Fitting a nanobody to the surface of an RNA 2',3'-cyclic phosphodiesterase

The surface covered by this nanobody combined an acidic helix, a neighbouring stretch of β-sheet, and leucines contributed by both. It belonged to an RNA 2',3'-cyclic phosphodiesterase from an unclassified Lentisphaerota bacterium. All structures and binding outcomes described here were predicted, and none was measured.

Target sequence: MNRSDPKLRLFIALEIPSELKKAITQYEKEIPYWRFCRELHLTMRFIGDTPAGKLDSLLDGFENGLREPRKVRFTPVGYGFNPSEKRAGSLCLKMQCSHAMQELKDKVDDIVLNALGLPKETRSFQPHITLIRFRKPPNPLDLSRLKKWGDAFPKLPEPFASKIILFQSELTRDGAVHTALSEQELDYL

Starting nanobody: QVQLQESGGGLVQPGGSLRLSCAASGSISSLSMVGWYRQAPGKQRELVAAIFSIGSTIYADSVKGRFTISRDNAKNTVYLQMNSLKPEDTAVYYCTARGKGQLSLYWGQGTQVTVSS

Structure prediction before any mutation:
């Protein structure tokens, strides 16, 4: 295979329904000093650099492999830091990993394996929505303020997931830009 | 079956422009992706640009800012507008398409683009 073929940085994610997105962004207004992510999503699978010539087989699996899943509910469980508070690279809203969520994750991983030969991820799936990506680790005062804000955890809506999207990501000087290549409605039983 | 017919290739001087057309034998709105690949002598085919049914586009880094892919559903045609052409853009350009839920790509016959003084 010719490695000079253009590469596309790909991932598969759930779209955040507008009801939940609005509630998330309303609470963010309480800490207006931070630069929050403008495009919210829940990543189901990072794929990474993919030769453009393999896009066809991935699209085939993505468009045919997600029929009639169990209903997947977004259930926020709290704010947290990834990978940890001590090594905070991001602030995120954590989601309950329900059986339906895990089943959808497993289907997505199977699609990626069958289409690209990429093995399933070995780490346990920890669904979350990234809210802030830190360029530098926050100083201790800022970290404490973010933690206090997150610990006051408001009641958030729990809508059902309705769309899953195959994204291409490009890293720019101003951050990542995501382009949807295909989307599927999650037509539940 | 989808049949694809390219047109608009030719000889052009560096800095010039060409518009390639790809006419499809079926509705392009039923295609999940229509794209352009190119193959220069002695090289493998490479993706140039693609347009997806949801309207998004992707481009190879080498053509970003110079090439624009678009579609006209009424004419059942996809276009590649190529501006600021360089000698390294010289290749046979192939239209490709993929039906939604289809395993394989359909390919056109190719059209030659030659950029030289």
């Amino acid at each position: 295979m010719n490695r000079s073929d253009p590469k596309l940085r790909l991932f598969i994610a759930l779209e955040i329904p507008s009801e939940l997105k609005k509630a998330i962004t309303q609470y963010e207004k309480e800490i207006p000093y931070w630069r929050f992510c403008r495009e919210l999503h829940l990543t189901m699978r990072f794929i990474g650099d993919t030769p453009a010539g393999k896009l066809d087989s991935l699209l085939d699996g993505f468009e045919n492999g997600l029929r009639e899943p169990r209903k997947v509910r977004f259930t926020p469980v709290g704010y947290g830091f990834n990978p940890s508070e001590k090594r905070a690279g991001s602030l995120c809203l954590k989601m309950q990993c329900s059986h339906a969520m895990q089943e959808l994750k497993d289907k997505v991983d199977d699609i990626v394996l069958n289409a690209l030969g990429l093995p399933k991820e070995t780490r346990s799936f920890q669904p979350h929505i990234t809210l802030i990506r830190f360029r530098k680790p926050p100083n201790p005062l800022d970290l404490s303020r973010l933690k206090k804000w997150g610990d006051a955890f408001p009641k958030l809506p729990e809508p059902f997931a309705s769309k899953i999207i195959l994204f291409q990501s490009e890293l720019t000087r101003d951050g990542a830009v995501h382009t949807a290549l295909s989307e599927q409605e999650l037509d539940y039983l | 079956q989808v049949q694809l017919q390219e047109s608009g290739g030719g000889l052009v001087q560096p800095g010039g422009s060409l518009r390639l057309s790809c006419a499809a034998s079926g509705s392009i709105s039923s295609l999940s992706m229509v794209g352009w690949y190119r193959q220069a002598p002695g090289k493998q085919r490479e993706l140039v640009a693609a347009i997806f049914s949801i309207g998004s586009t992707i481009y190879a880094d080498s053509v970003k800012g110079r090439f624009t892919i678009s579609r006209d559903n009424a004419k059942n045609t996809v276009y590649l507008q190529m501006n600021s052409l360089k000698p390294e853009d010289t290749a046979v350009y192939y239209c490709t398409a993929r039906g939604k839920g289809q395993l394989s790509l359909y390919w056109g016959q190719g059209t030659q683009v030659t950029v030289s003084s």

Residues are numbered sequentially along each chain, without an antibody numbering scheme. In the starting model, the binder's CDR2 laid Phe52 against target Leu55, Leu59 and Leu181, while Arg98 in CDR3 formed salt bridges with target Asp56, Asp60 and Glu63. Each design was built from and compared with the reference, meaning the best design up to that point.

Design 1. The substitutions I54T in CDR2 and K100R and L105P in CDR3 together came out ahead in the prediction. Thr54 kept the isoleucine's contacts along target Ala180 to Glu183 and added a hydrogen bond to the Ala180 backbone. Lys100 had only grazed target Glu63 and Gln184, whereas arginine formed a salt bridge with the first and a hydrogen bond with the second. Pro105 gave up most of the leucine's contact with target Asp56. The new polar bonds may explain the gain, although no substitution was tested alone. This design became the reference.

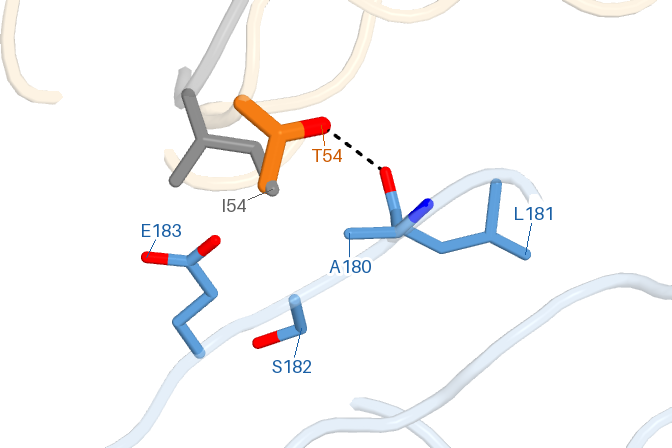
I54T beside target Ala180 to Glu183, with the old side chain in gray, the new one in orange and target residues in blue. Only one of the repeated predictions is pictured each time, with dashes for its possible hydrogen bonds; the text follows the consensus of the predictions, so the two can differ.

Design 2. Combining I58A in CDR2 with G101H and P105L in CDR3 was predicted to be very damaging. Ile58 had rested on target Leu8, Gly101 had skimmed Asp60, Glu63 and Asn64, and Pro105 had brushed Asp56. The variant could not be placed reliably on the target, so lost packing at 58 and crowding at 101 were only possible causes.

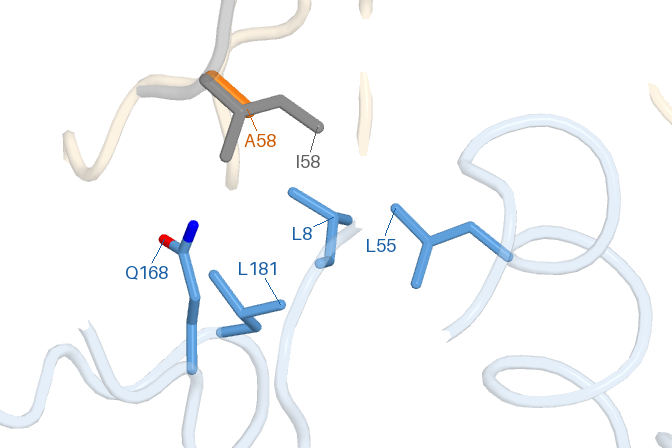
I58A, overlaid on the reference pose, near target Leu8, Leu55, Gln168 and Leu181.

Design 3. With S32M in CDR1 and L103Y in CDR3, the nanobody underperformed badly in silico. Ser32 had hydrogen-bonded to target Glu63, a role that methionine's side chain cannot fill, and Leu103 had lightly touched Asp60. No dependable pose emerged to show whether the missing hydroxyl or the added bulk mattered more.

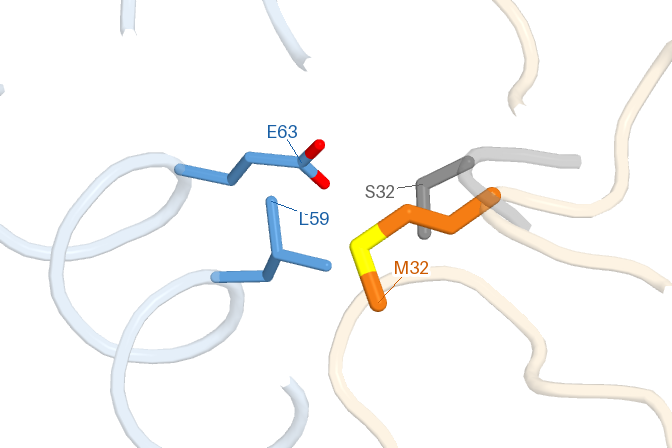
S32M near target Leu59 and Glu63.

Design 4. S56R in CDR2, joined by R98K and G101Y in CDR3, came out far behind in the prediction. Ser56 had hydrogen-bonded to the backbone of target Ala180, Arg98 had paired with Asp56 and leaned on Leu59, and Gly101 had lain close to the helix. The new binding mode was uncertain, and any of the three could have been responsible.

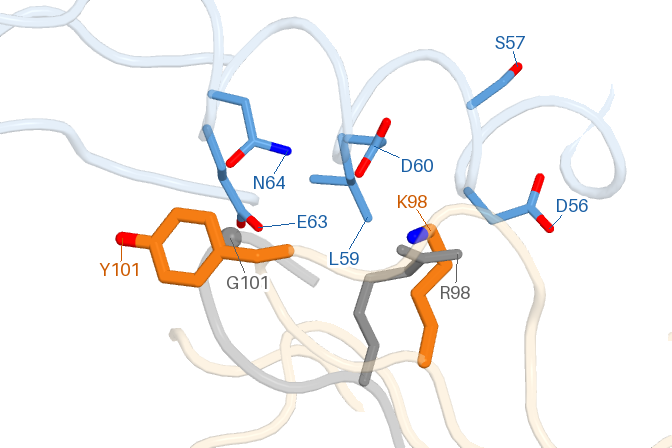
R98K and G101Y with target Asp56, Leu59, Asp60, Glu63 and Asn64.

Design 5. G101L alone was expected to hurt severely. Glycine had made only glancing contact with target Asp60, Glu63 and Asn64, yet replacing it left no convincing pose. CDR3 probably needed either the clearance or the backbone freedom of glycine, which could also account for designs 2 and 4.

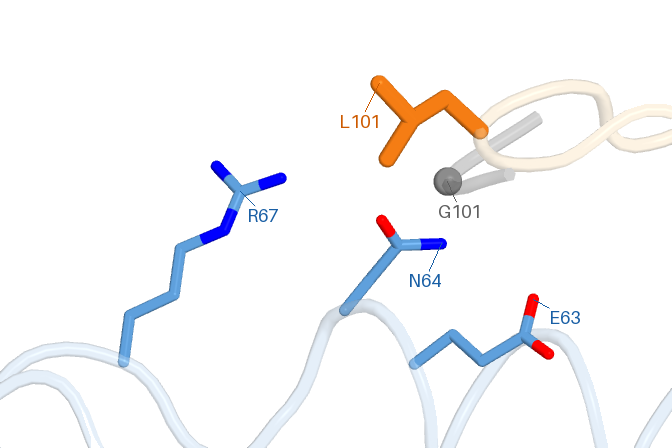
G101L near target Glu63, Asn64 and Arg67.

Design 6. F52R and S56L in CDR2, with R100K in CDR3, fell far behind in the prediction. Arginine put a charge where Phe52 had met three target leucines, Leu56 lacked the serine hydroxyl, and lysine replaced the arginine that had bonded to target Glu63 and Gln184. With no trustworthy model of the complex, these effects could not be separated.

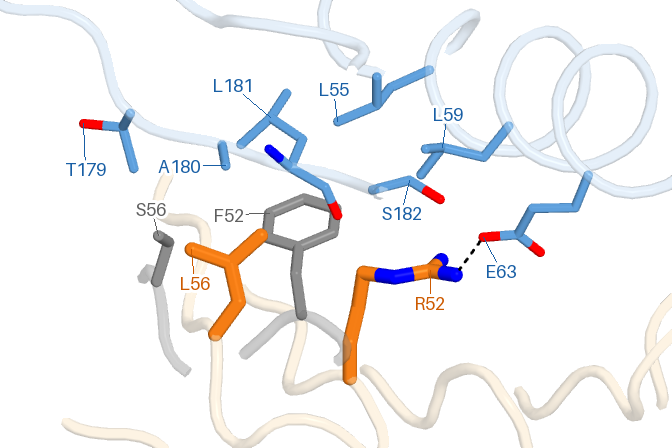
F52R and S56L with target Leu55, Leu59, Ala180 and Leu181.

Design 7. S53G in CDR2 outperformed the reference by a wide margin in silico. Serine had grazed target Leu181 and Ser182, and glycine grazed only Leu181, but binder Ile58 gained packing against target Gln168 and Leu181. Glycine may have let the loop settle more closely onto the sheet. The substitution was carried forward.

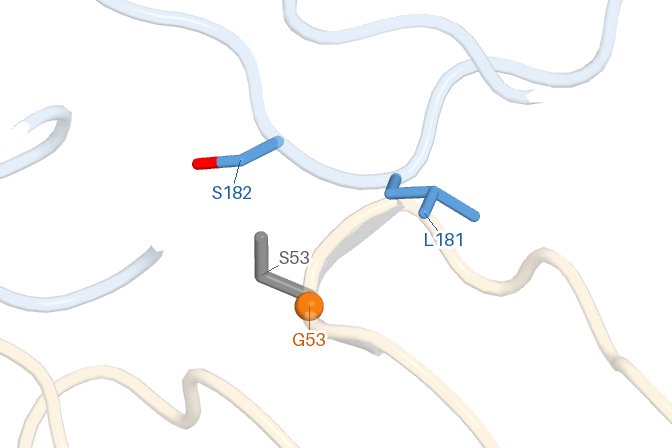
S53G beside target Leu181 and Ser182.

Design 8. Pairing S56R in CDR2 with R98W in CDR3 was predicted to be highly damaging. In the reference, Ser56 bonded to the target's Ala180 backbone, and Arg98 bridged Asp56 and Glu63 while lying against Leu59. Tryptophan cannot make those salt bridges, a plausible cause, but it was not tested alone and the variant had no reliable pose.

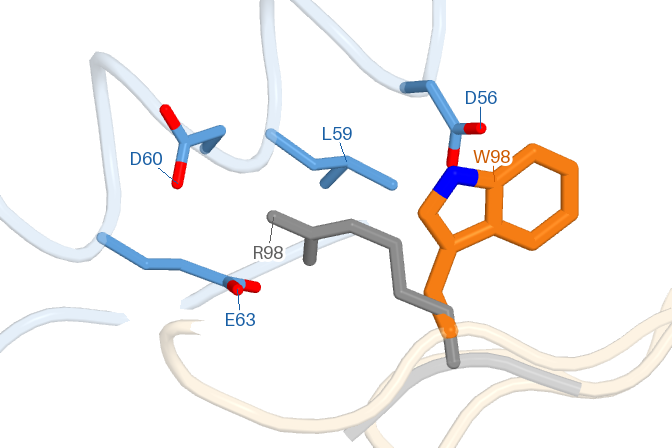
R98W, overlaid on the reference pose, with target Asp56, Leu59, Asp60 and Glu63.

Design 9. F52I in CDR2 plus Q102E in CDR3 greatly underperformed in silico. The first removed the aromatic ring from the target's leucine patch, and the second put a negative charge where Gln102 had brushed target Asp60. Poorer packing and repulsion were both possible, although the complex was too uncertain to show either.

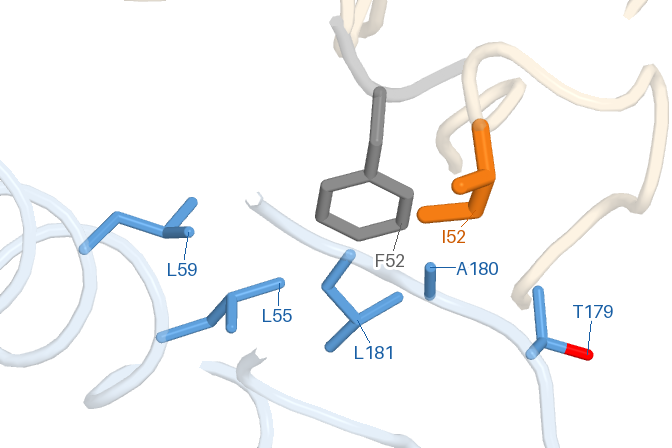
F52I among target Leu55, Leu59 and Thr179 to Leu181.

Design 10. Two CDR3 substitutions, R98Q and P105R, were expected to hurt considerably. Glutamine removed the charge that had paired with target Asp56 and Glu63, and arginine replaced a proline that by then sat against Asp56. No credible pose was found, suggesting that a positive charge at 105 could not stand in for the one at 98.

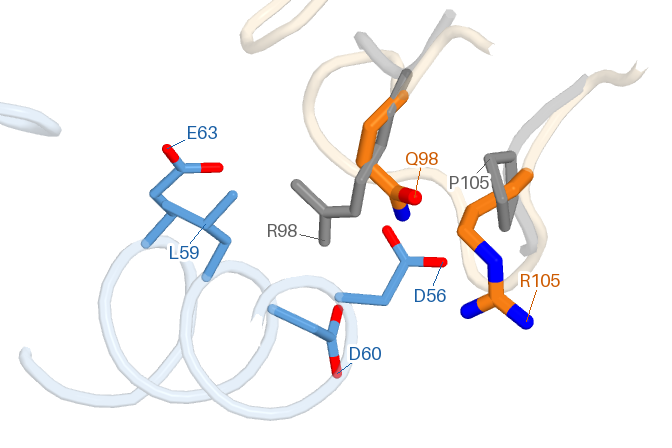
R98Q and P105R, overlaid on the reference pose, with target Asp56, Leu59, Asp60 and Glu63.

Design 11. S56G in CDR2 with S104N in CDR3 was predicted to be advantageous. Gly56 lost the serine's hydrogen bond to target Ala180 and only skimmed Thr179 and Ala180, while binder Ile58 lost its packing against Leu181. Position 104 had no consistent target contact before or after. The contacts did not explain the gain. Both substitutions entered the reference.

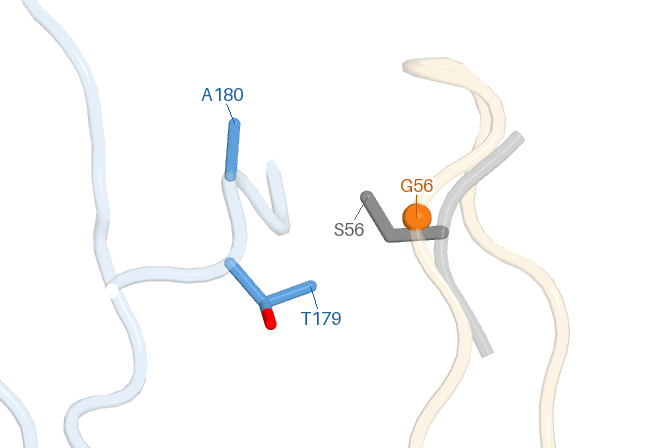
S56G beside target Thr179 and Ala180.

Design 12. M33I in CDR1 came out behind in the prediction. Isoleucine rested on target Leu59 as methionine had, and framework Leu47 gained contact with target Pro6. However, binder Ile58 lost its contact with Gln168, and Arg98 lost its salt bridge to Asp56. The branched side chain may have shifted how the nanobody sat.

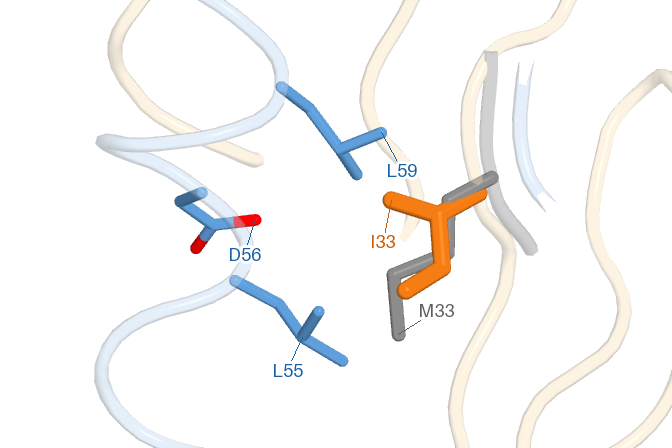
M33I near target Leu55, Asp56 and Leu59.

Design 13. At the same position, M33E was predicted to be strongly damaging. Packing against target Leu59 gave way to a negative charge near target Asp56, where repulsion was likely. Binder Arg98 also lost its salt bridge to Asp60, and Pro105 its contact with Asp56. New backbone hydrogen bonds from Gly101 to target Glu63 and Asn64, and a Leu47 contact with target Pro6, did not compensate.

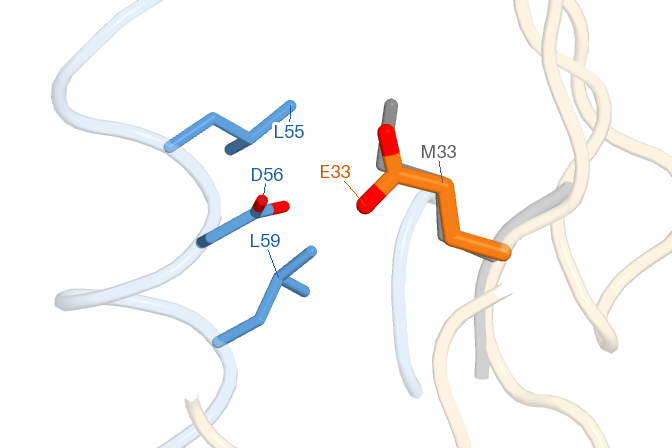
M33E near target Leu55, Asp56 and Leu59.

Design 14. T54Y in CDR2 together with P105R in CDR3 underperformed heavily in silico. Tyr54 hydrogen-bonded to the backbone of target Glu183 instead of Ala180, Arg105 added a salt bridge to Asp56, and binder Gln44 and Gly101 gained hydrogen bonds. Meanwhile, Ser32 lost its bond to target Glu63, and both Met33 and Phe52 came away from Leu59. The added polar contacts seemed to be worth less than the central contacts that were lost.

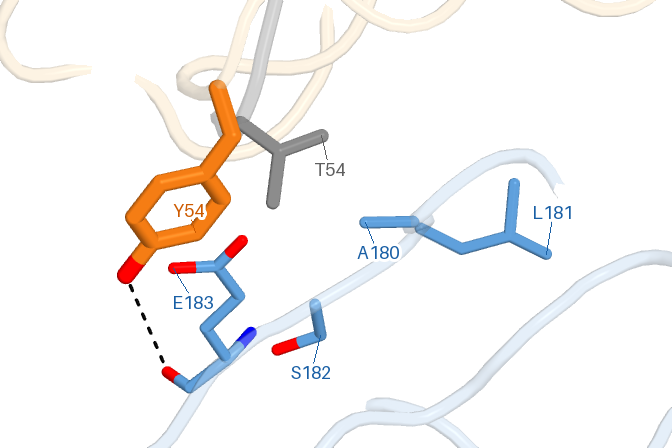
T54Y along target Ala180 to Glu183.

Design 15. F52I by itself came out far behind in the prediction. Phenylalanine had spanned target Leu55, Leu59 and Leu181, and with isoleucine the nanobody could not be placed with confidence. Hydrophobicity alone was apparently insufficient, pointing to the ring's size and shape. This substitution could also have been enough to explain design 9.

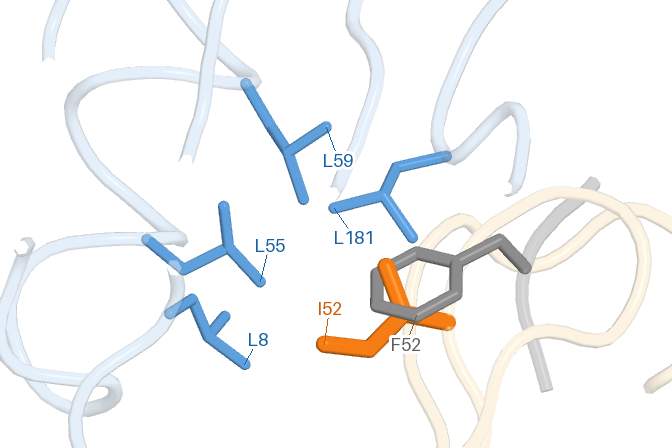
F52I among target Leu8, Leu55, Leu59 and Leu181.

The best overall was design 11, carrying S53G, I54T, S56G, K100R, S104N and L105P. It came out far ahead of the starting nanobody in the prediction, with a confidently modelled interface.

Final nanobody: QVQLQESGGGLVQPGGSLRLSCAASGSISSLSMVGWYRQAPGKQRELVAAIFGTGGTIYADSVKGRFTISRDNAKNTVYLQMNSLKPEDTAVYYCTARGRGQLNPYWGQGTQVTVSS

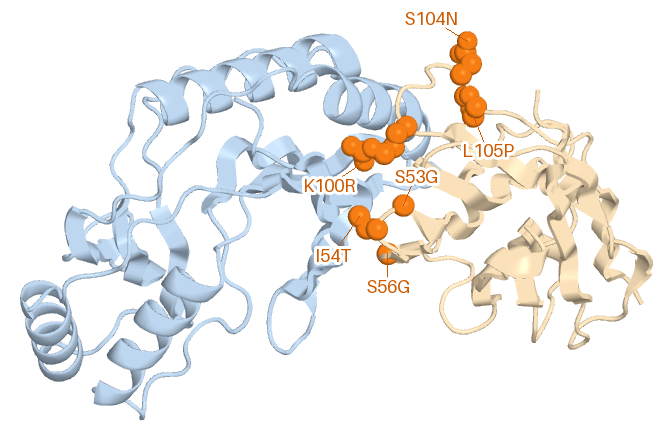
The final complex, with the target in pale blue, the binder in pale orange and side chains that differ from the start as orange spheres.

Against this target, the predictions favored a hydrophobic centre, with aromatic Phe52 on the leucine patch, flexible Met33 on target Leu59 and Ile58 on target Leu8. Along the acidic helix, they favored the positive charges of Arg98 and Arg100 and the small hydrogen-bond donor Ser32, although these were changed only in combination. Against the sheet, the preferred CDR2 had Thr54 bonded to the target backbone, with glycines at 53 and 56, and Gly53 was the only gain traced to a single substitution. The predictions argued against bulk at binder position 101, a branched or acidic residue at 33, losing the ring at 52, and trading packing on target Leu59 for extra polar contacts.